# Shaping a minibinder against a MaoC-like protein

A tyrosine stands in a loop of this target, the MaoC-like domain-containing protein from Photobacterium, offering an aromatic ring for packing and a backbone for hydrogen bonding. Around it lie nonpolar side chains and helices bearing lysines and arginines.

Target sequence: MTEPMTINTTITRQQSQLPSSLSLLAKASLKKGFKPLPPITVAIDGFVFDSQSVNRYNASCGLPHGALPLPFLFVATQPAQLLLLTHPDVSLKLLGMIHTHVSFHQHTPLEIAKPYDFRLNVVACSQTDKGMELELEGRFSVDGRCQASYRSRCLVRKPVSRRQSVPERKDVERESQAWTKLDTLPLTPKMARRYAAVSGDYNPIHLHWLTAKPFGFKAPIIHGMYSVARLFAAIDSPVSDVEFTFRRPAFLPSTAHLEAREGELRLLNHEGKPLVEAQYR

Starting binder, 93 residues: MDEELLEALKIIKENSADDIFAVVVIPDVKFGEDPDDDELTVAYIFVYKLGKSILIEVFLVGDEVKIIAKVYDESEDDDDIVKDVKKQLKKLQ

Modelled complex:
């Protein structure tokens, strides 16, 4: 008569109790296995966006001072993401994990220095032809009502492949609209080191070719979330929903080209191929 | 710092797989009034298990990269290894 219970593990922390992203990176480097994530939730009541951290992030990413930009919702909760992924019940190799999508939704703009109840949970995790695809959702609530959220999708490639690669998708251009060139962005190793300092993301794949090499990269790559921030900074209207798709790594040093059309943005490499694409409303 | 390297050594010594390594990251953010200081330096400590030996590579990454690699016997005390790794890191700075 007994059905096995599906146990949702909840990790409850005060914000001050979160380990640094740096300490969690060591644990992440030793995770092994290739099994779907169990249903884990990280809960942080009274989460506050620190104004100094937000202002440093904005300055580094070309965002308006004093604003709380949607991409920072993800960046500020990276320790919670790593805490979930390094849980003892997780049997999924994290080295070489590829960020493939991130999206943001807000019902009510979030405010600096205001407390929110944060929840991070596993939305989906399943094996596909490409490997293990996982999706996490972060939500910020007041009195039980969600104010804003993000979803993050990643890919862990199958164990038989040792090469690092970004999933390839056919580039499909809608033929109905032309693109407007907005900016040319130099991408340098120094920018990546500076971004690491303001974001807390010190993954060695971003910092130097020698530190990227053990992870299968021939050169360091810019943080995908830096590219997201630069695209977000180019949006000239209020945003309730925005989605970013990562197409290709942006190696350092390089030059990226930012283009826009109605409700869309993209970052292209020197060959005109997409690095990151965005859709917003 | 010391706690992260001790944890990495514990994990590596308890693990029998040859293709596993740990990374300890030590940001060397200079204190000052200007967060836009040009000299941002990060140390990475890669810890590998190679049979009964522990290989440690220390990278100091800034405008240039400096590297030292050193091999320790698995039987060496973790606190002694940490002390020596800190000595190696000082040499790079």
């Amino acid at each position: 008569m007994t059905e096995p219970m599906t146990i949702n593990t909840t990790i409850t922390r005060q914000q001050s109790q979160l380990p640094s992203s740096l300490s969690l990176l060591a644990k992440a480097s030793l995770k092994k296995g290739f099994k779907p994530l169990p249903p884990i939730t990280v809960a942080i009541d009274g989460f506050v966006f620190d104004s100094q951290s937000v202002n440093r992030y904005n300055a580094s990413c070309g965002l308006p001072h004093g604003a709380l930009p949607l991409p920072f919702l993800f960046v500020a909760t990276q320790p919670a993401q790593l805490l979930l992924l390094t849980h003892p019940d997780v049997s999924l190799k994290l080295l070489g994990m590829i960020h493939t999508h991130v999206s943001f939704h807000q019902h009510t703009p979030l405010e600096i220095a205001k407390p929110y109840d944060f929840r991070l949970n596993v939305v989906a995790c399943s094996q596909t032809d490409k490997g293990m695809e996982l999706e996490l959702e972060g939500r910020f609530s007041v009195d039980g009502r969600c104010q804003a959220s993000y979803r993050s999708r990643c890919l862990v490639r199958k164990p038989v492949s040792r090469r690092q690669s970004v999933p390839e998708r056919k580039d499909v251009e809608r033929e109905s609209q032309a693109w407007t060139k907005l900016d040319t962005l130099p991408l340098t190793p120094k920018m990546a080191r500076r971004y690491a300092a303001v974001s807390g993301d010190y993954n060695p794949i971003h910092l130097h070719w020698l530190t990227a090499k053990p992870f299968g990269f021939k050169a360091p790559i810019i943080h995908g979330m830096y590219s997201v921030a630069r695209l977000f900074a180019a949006i000239d209207s209020p945003v309730s929903d925005v989605e970013f798709t990562f197409r290709r790594p942006a190696f350092l040093p390089s030059t990226a080209h930012l283009e826009a059309r109605e409700g869309e943005l993209r970052l292209l490499n020197h060959e005109g191929k997409p690095l990151v694409e965005a859709q917003y409303r | 710092m010391d706690e992260e390297l001790l944890e990495a050594l514990k994990i590596i010594k308890e693990n029998s797989a040859d293709d596993i390594f740990a990374v300890v990251v030590i940001p060397d953010v200079k204190f000052g009034e200007d967060p836009d200081d040009d000299e941002l330096t990060v140390a990475y400590i890669f810890v590998y298990k190679l049979g009964k030996s522990i290989l440690i590579e220390v990278f100091l990454v800034g405008d240039e990269v400096k590297i030292i690699a050193k091999v320790y016997d698995e039987s060496e005390d973790d606190d002694d290894i940490v002390k020596d790794v800190k000595k190696q890191l000082k040499k790079l700075q």

All structures and outcomes here come from computational prediction, not from measurement. Each candidate is built on, and compared with, the best design so far, called the reference. Mutations are always in the binder.

At the start, the binder's strands lie across that tyrosine, target Y202, and the nearby P204, L207 and T211. Its first helix meets target L30, while its D38 and D63 form salt bridges with target R194 and R193.

## V25L and F59M

The predicted effect of V25L with F59M on binding is strongly unfavorable. In the reference, V25 on the first strand rests against target L22 and Y202, and F59 on the third against target L210 and T211. The candidate has no reliable placement. Leucine may be too bulky, or flexible methionine a poor substitute for a ring; the pair cannot tell us which.

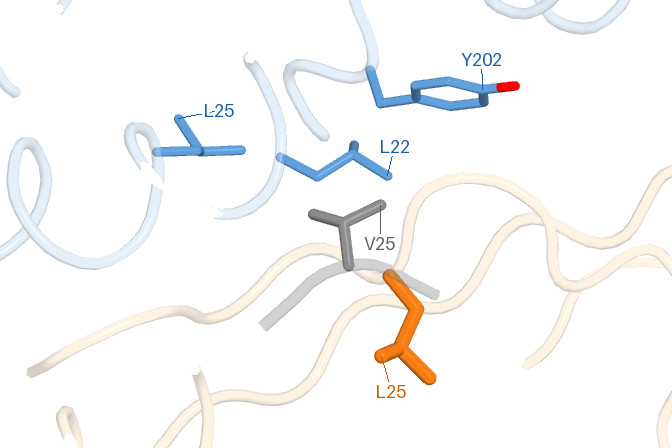
V25L overlaid on the reference pose near target L22, L25 and Y202, with the old side chain gray, the new one orange and target residues blue. Each close-up shows one of several predicted models, with close polar atoms joined by dashes; the discussion ignores those that don't recur across predictions.

## G62D and V65I

Bearing G62D and V65I, the binder is predicted to bind less strongly. The backbone of loop residue G62 hydrogen-bonds to target R193, and V65 on the fourth strand contacts target H208. After mutation the pose is uncertain. An aspartate near arginine looks attractive, but the loop may need the backbone freedom of glycine.

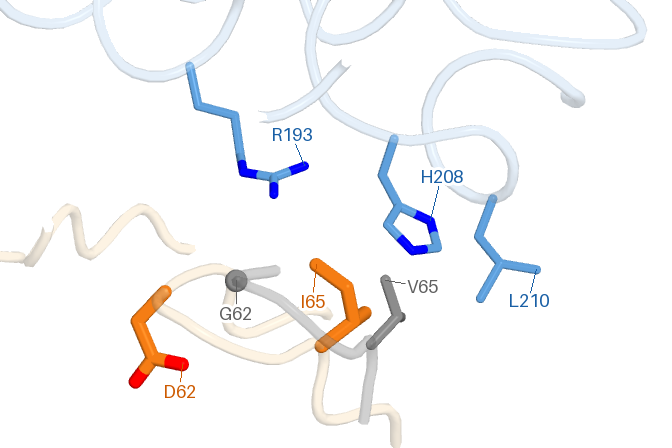
G62D and V65I with target R193, H208 and L210.

## V61K

V61K likely disfavors complex formation, and by a wide margin. V61, on the third strand, only grazes target R193, L207, H208 and T211, yet lysine here leaves no dependable pose. A long, positive side chain probably fits badly in a partly nonpolar spot beside an arginine.

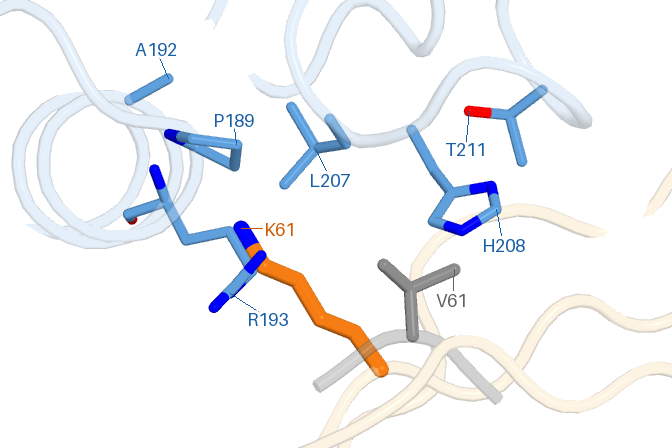
V61K overlaid on the reference pose near target R193, L207, H208 and T211.

## A22G

A22G is expected to raise affinity greatly. On the first strand, A22 brushes target A26 and S29; glycine brushes S29 and L30. Binder F21 loses its backbone hydrogen bond to target S29, but binder I12 gains packing with target L30, and V23 with target S29. Removing a methyl group may let the neighbors settle closer. This candidate becomes the reference.

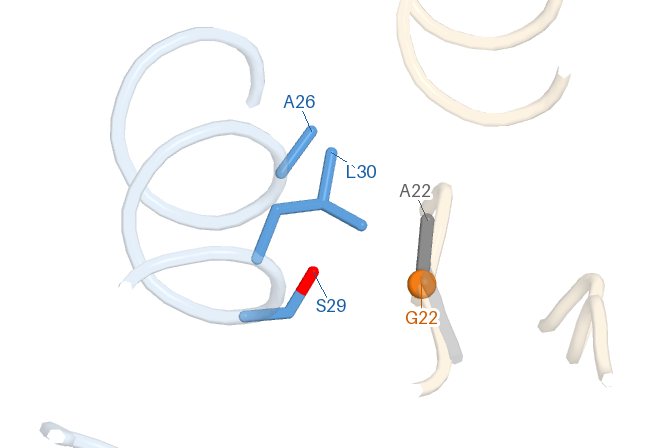
A22G with target A26, S29 and L30.

## F21Y and V42S

F21Y with V42S sharply weakens predicted binding. Loop residue F21 lies against target L95, P214 and F215, and V42 on the second strand against target Y202 and L207. The candidate cannot be placed with confidence. Both mutations bring a hydroxyl into nonpolar surroundings, where it may lose water without finding a partner.

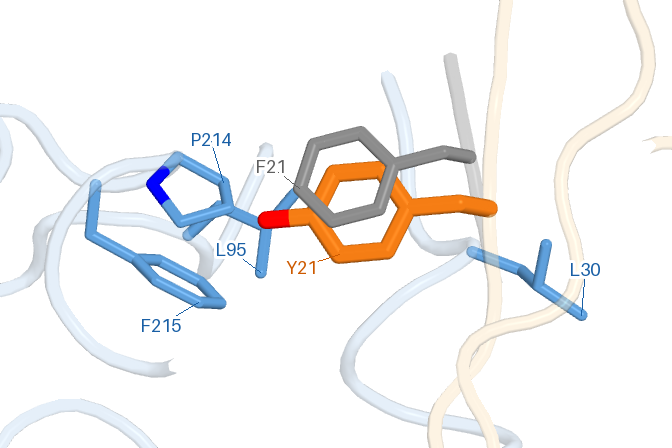
F21Y with target L30, L95, P214 and F215.

## V25A and I67V

For V25A with I67V, the computed verdict is favorable. V25 presses on target L22 and Y202, whereas alanine only skims these and target L25. Position 67, on the fourth strand, makes marginal contact with target L210 either way. Less bulk may relieve crowding, though this pair alone cannot assign credit. Both mutations enter the reference.

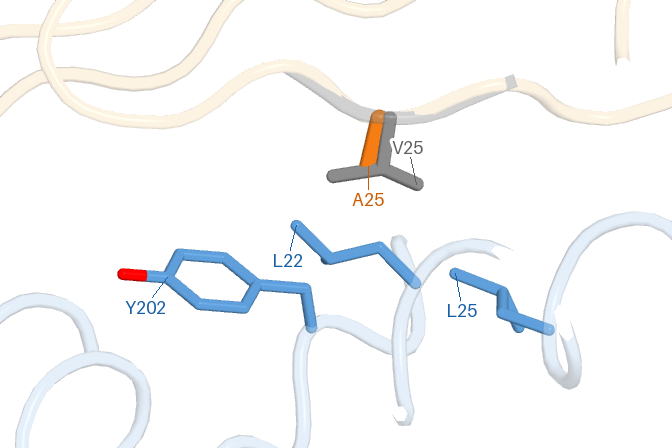
V25A with target L22, L25 and Y202.

## I11D and A25V

With I11D and A25V, the binder is predicted to bind far less strongly, and its pose becomes unreliable. I11, in the first helix, packs against target L30, a contact that suits a charged aspartate poorly. Valine also restores bulk where A25 skims target L22, L25 and Y202, so either mutation could be responsible.

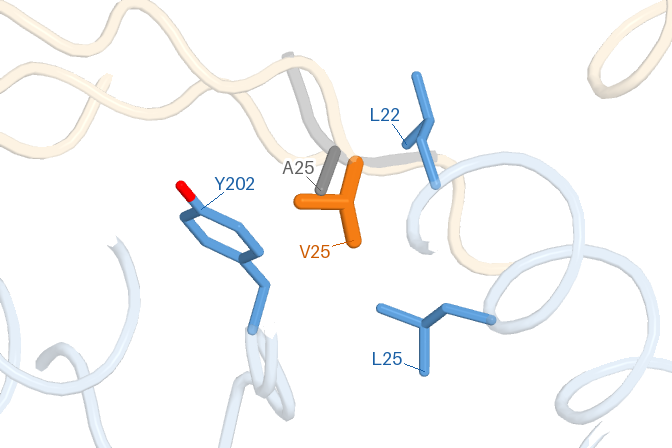
A25V with target L22, L25 and Y202.

## A25V

A25V alone likely disfavors complex formation strongly. Valine regains firm packing against target L22 and Y202, yet the design suffers, so more contact need not mean a better fit. This isolates position 25 and suggests that alanine drove the earlier gain, perhaps by letting the strand sit more comfortably.

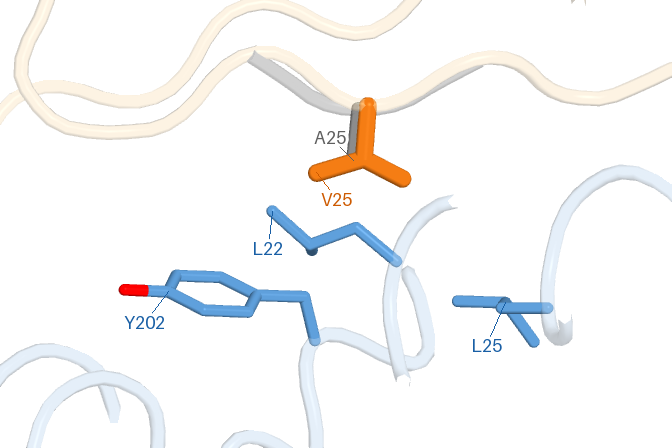
The single mutation A25V beside target L22, L25 and Y202.

## A8V and A25V

A8V with A25V is expected to lower affinity. In the first helix, V8 turns a glancing touch on target L30 into packing. V25 again presses on target L22 and Y202, and binder V23 loses contact with target P204. The drop is milder than with A25V alone, so A8V may compensate in part, but neither is kept.

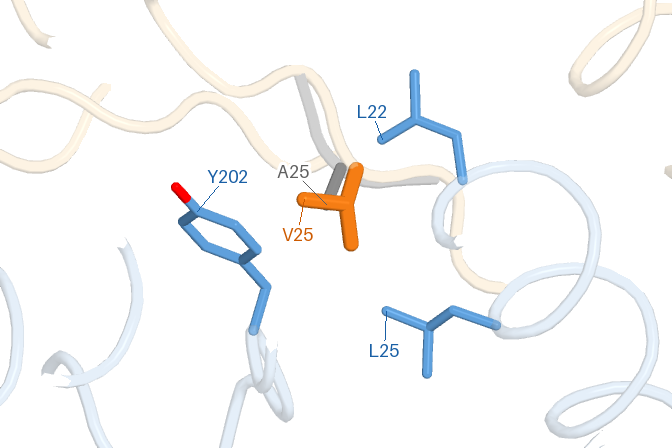
A25V, from the candidate that includes A8V, with target L22, L25 and Y202.

## V23T

V23T greatly weakens binding in the model. V23, on the first strand, hydrogen-bonds to target S29 through its backbone and packs against S29 and P204. With threonine, no credible pose emerges. The two side chains have nearly the same shape, so the likely problem is a hydroxyl where a methyl is needed.

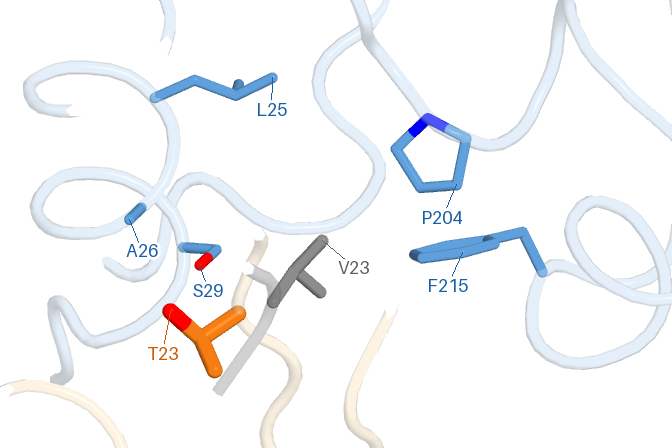
V23T among target L25, A26, S29, P204 and F215.

## Y44E and F59L

The prediction for Y44E with F59L is strongly unfavorable. Y44, on the second strand, hydrogen-bonds to the backbone of target Y202 and lies against target P204, L207 and T211; F59 covers target L210 and T211. The pose is now uncertain. Losing both rings, and adding a charge, probably undermines this largely nonpolar patch.

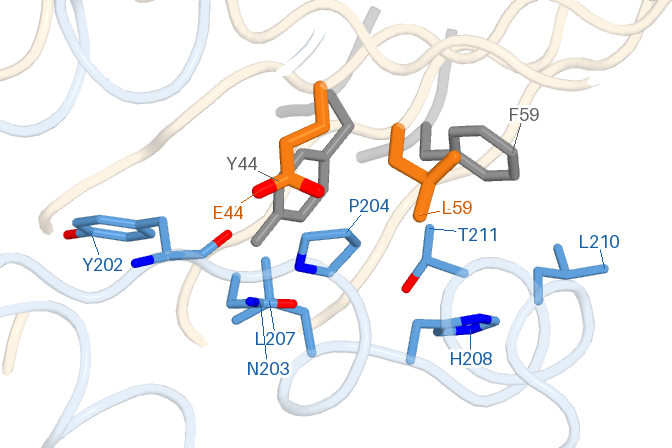
Y44E and F59L with target Y202, P204, L207, L210 and T211.

## Y44R and V65F

Carrying Y44R and V65F, the binder is predicted to bind much less strongly, again without a trustworthy pose. Arginine can donate hydrogen bonds but may not reproduce the fit of Y44 against target P204 and L207. Phenylalanine could also crowd target H208, the partner of V65. Both charges fare badly at position 44, though neither is tested alone.

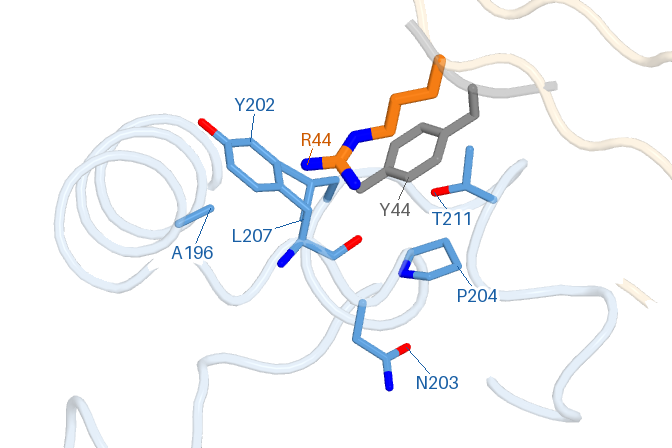
Y44R overlaid on the reference pose near target Y202, P204, L207 and T211.

## E7D and V65L

E7D with V65L likely disfavors complex formation to a large degree. In the first helix, E7 just reaches target K27, while the shorter aspartate holds no lasting contact. L65 keeps target H208 and adds L210, and binder D36 gains packing and a salt bridge with target R194. These mostly added contacts do not explain the decline.

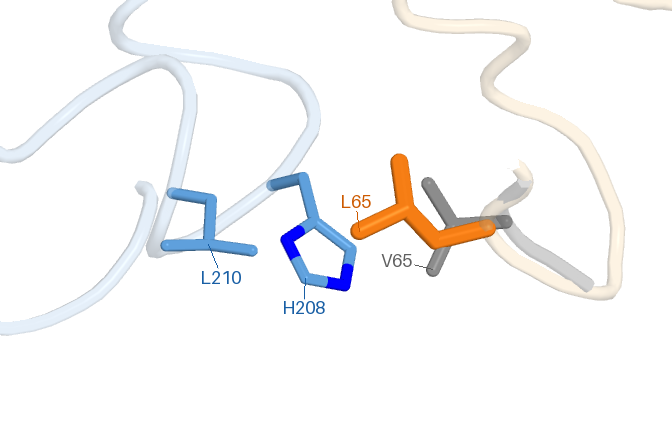
V65L with target H208 and L210.

## F21I and E57K

F21I with E57K is expected to raise affinity. F21 contacts target P214 and F215, and isoleucine retains only F215. Position 57, on the third strand, has no persistent target contact before or after, while binder L40 gains packing with target K190. A smaller nonpolar side chain or the changed charge could help; the contacts do not settle it. Both mutations join the reference.

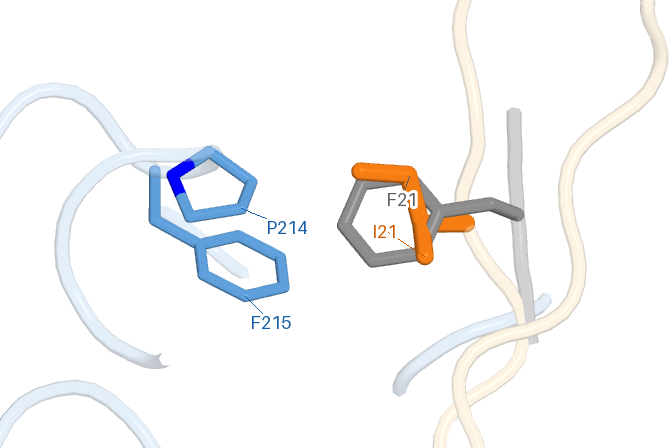
F21I with target P214 and F215.

## N15T and I20F

N15T with I20F severely weakens predicted binding. These loop residues lose their partners: N15 its hydrogen bond to target K32, and I20 its packing against target L30. The binder shifts, separating its E4 from target S23 and A26 and breaking the salt bridge from its E7 to target K27. The loop may help position the first helix.

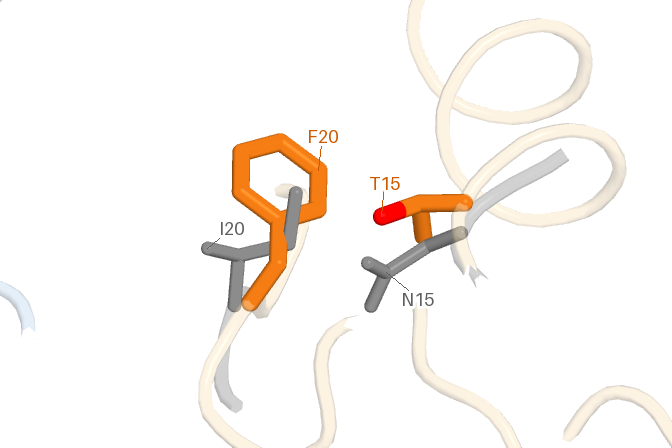
N15T and I20F, with the reference binder overlaid on the new pose.

## I11L and L40F

The modelled effect of I11L with L40F is strongly unfavorable. L11 still packs against target L30. On the second strand, however, L40 contacts target K190, R193 and R194, with a backbone hydrogen bond to R193, and phenylalanine keeps none of this. Binder A8, V29 and F31 also lose target L30, A197 and R56, respectively. A poorly fitting ring is plausible, though I11L may contribute.

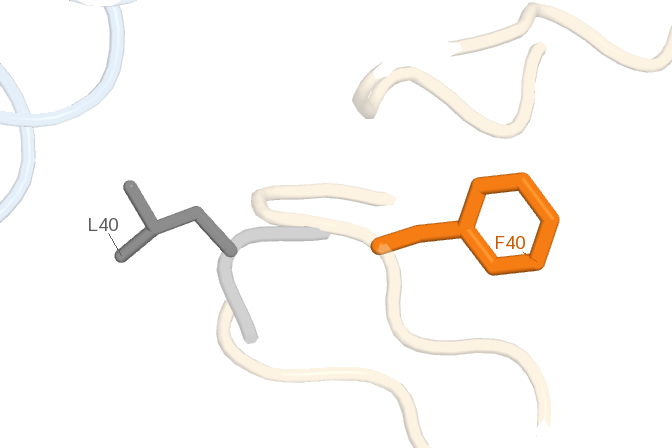
L40F, with the reference binder overlaid on the new pose.

## What this target wants

The best design carries F21I, A22G, V25A, E57K and I67V. It is predicted to bind far better than the start, with a confidently modelled interface.

Final binder: MDEELLEALKIIKENSADDIIGVVAIPDVKFGEDPDDDELTVAYIFVYKLGKSILIKVFLVGDEVKVIAKVYDESEDDDDIVKDVKKQLKKLQ

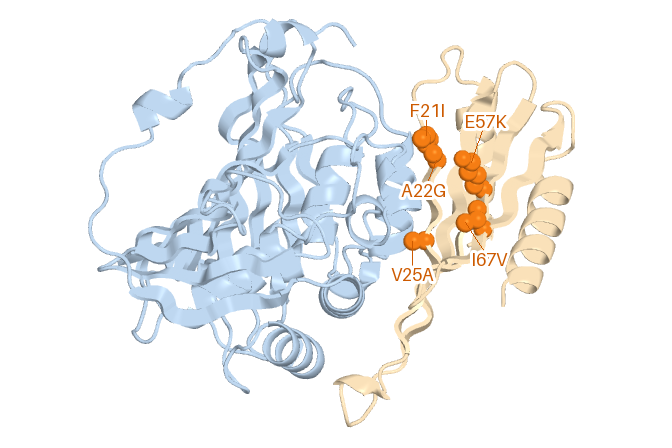
The final complex, with the target pale blue, the binder pale orange and side chains that differ from the start as orange spheres.

The predictions favor a mostly nonpolar sheet face. Binder Y44, F46 and F59 spread aromatic rings over target P204, L207, L210, T211, P214 and F215, with Y44 also bonding to the backbone of target Y202. Binder V23, V42, V61 and V65 supply compact hydrophobic side chains, and I21 meets target F215. Binder A8, I11, I12 and I20 gather around target L30.

Polar contacts border this core: binder E7 with target K27, N15 with target K32, D38 with target R194, and G62 and D63 with target R193. Binder L40 packs along the basic helix that carries those arginines.

The clearest computed preferences, from single mutations, are glycine over alanine at binder position 22, alanine over valine at 25, and valine over threonine at 23 or lysine at 61. Paired mutations argue more tentatively against charge at 11 or 44, larger side chains at 20, 40 or 65, and losing the ring at 59. Overall, the models favor keeping the core nonpolar and avoiding extra bulk where the first strand meets the target.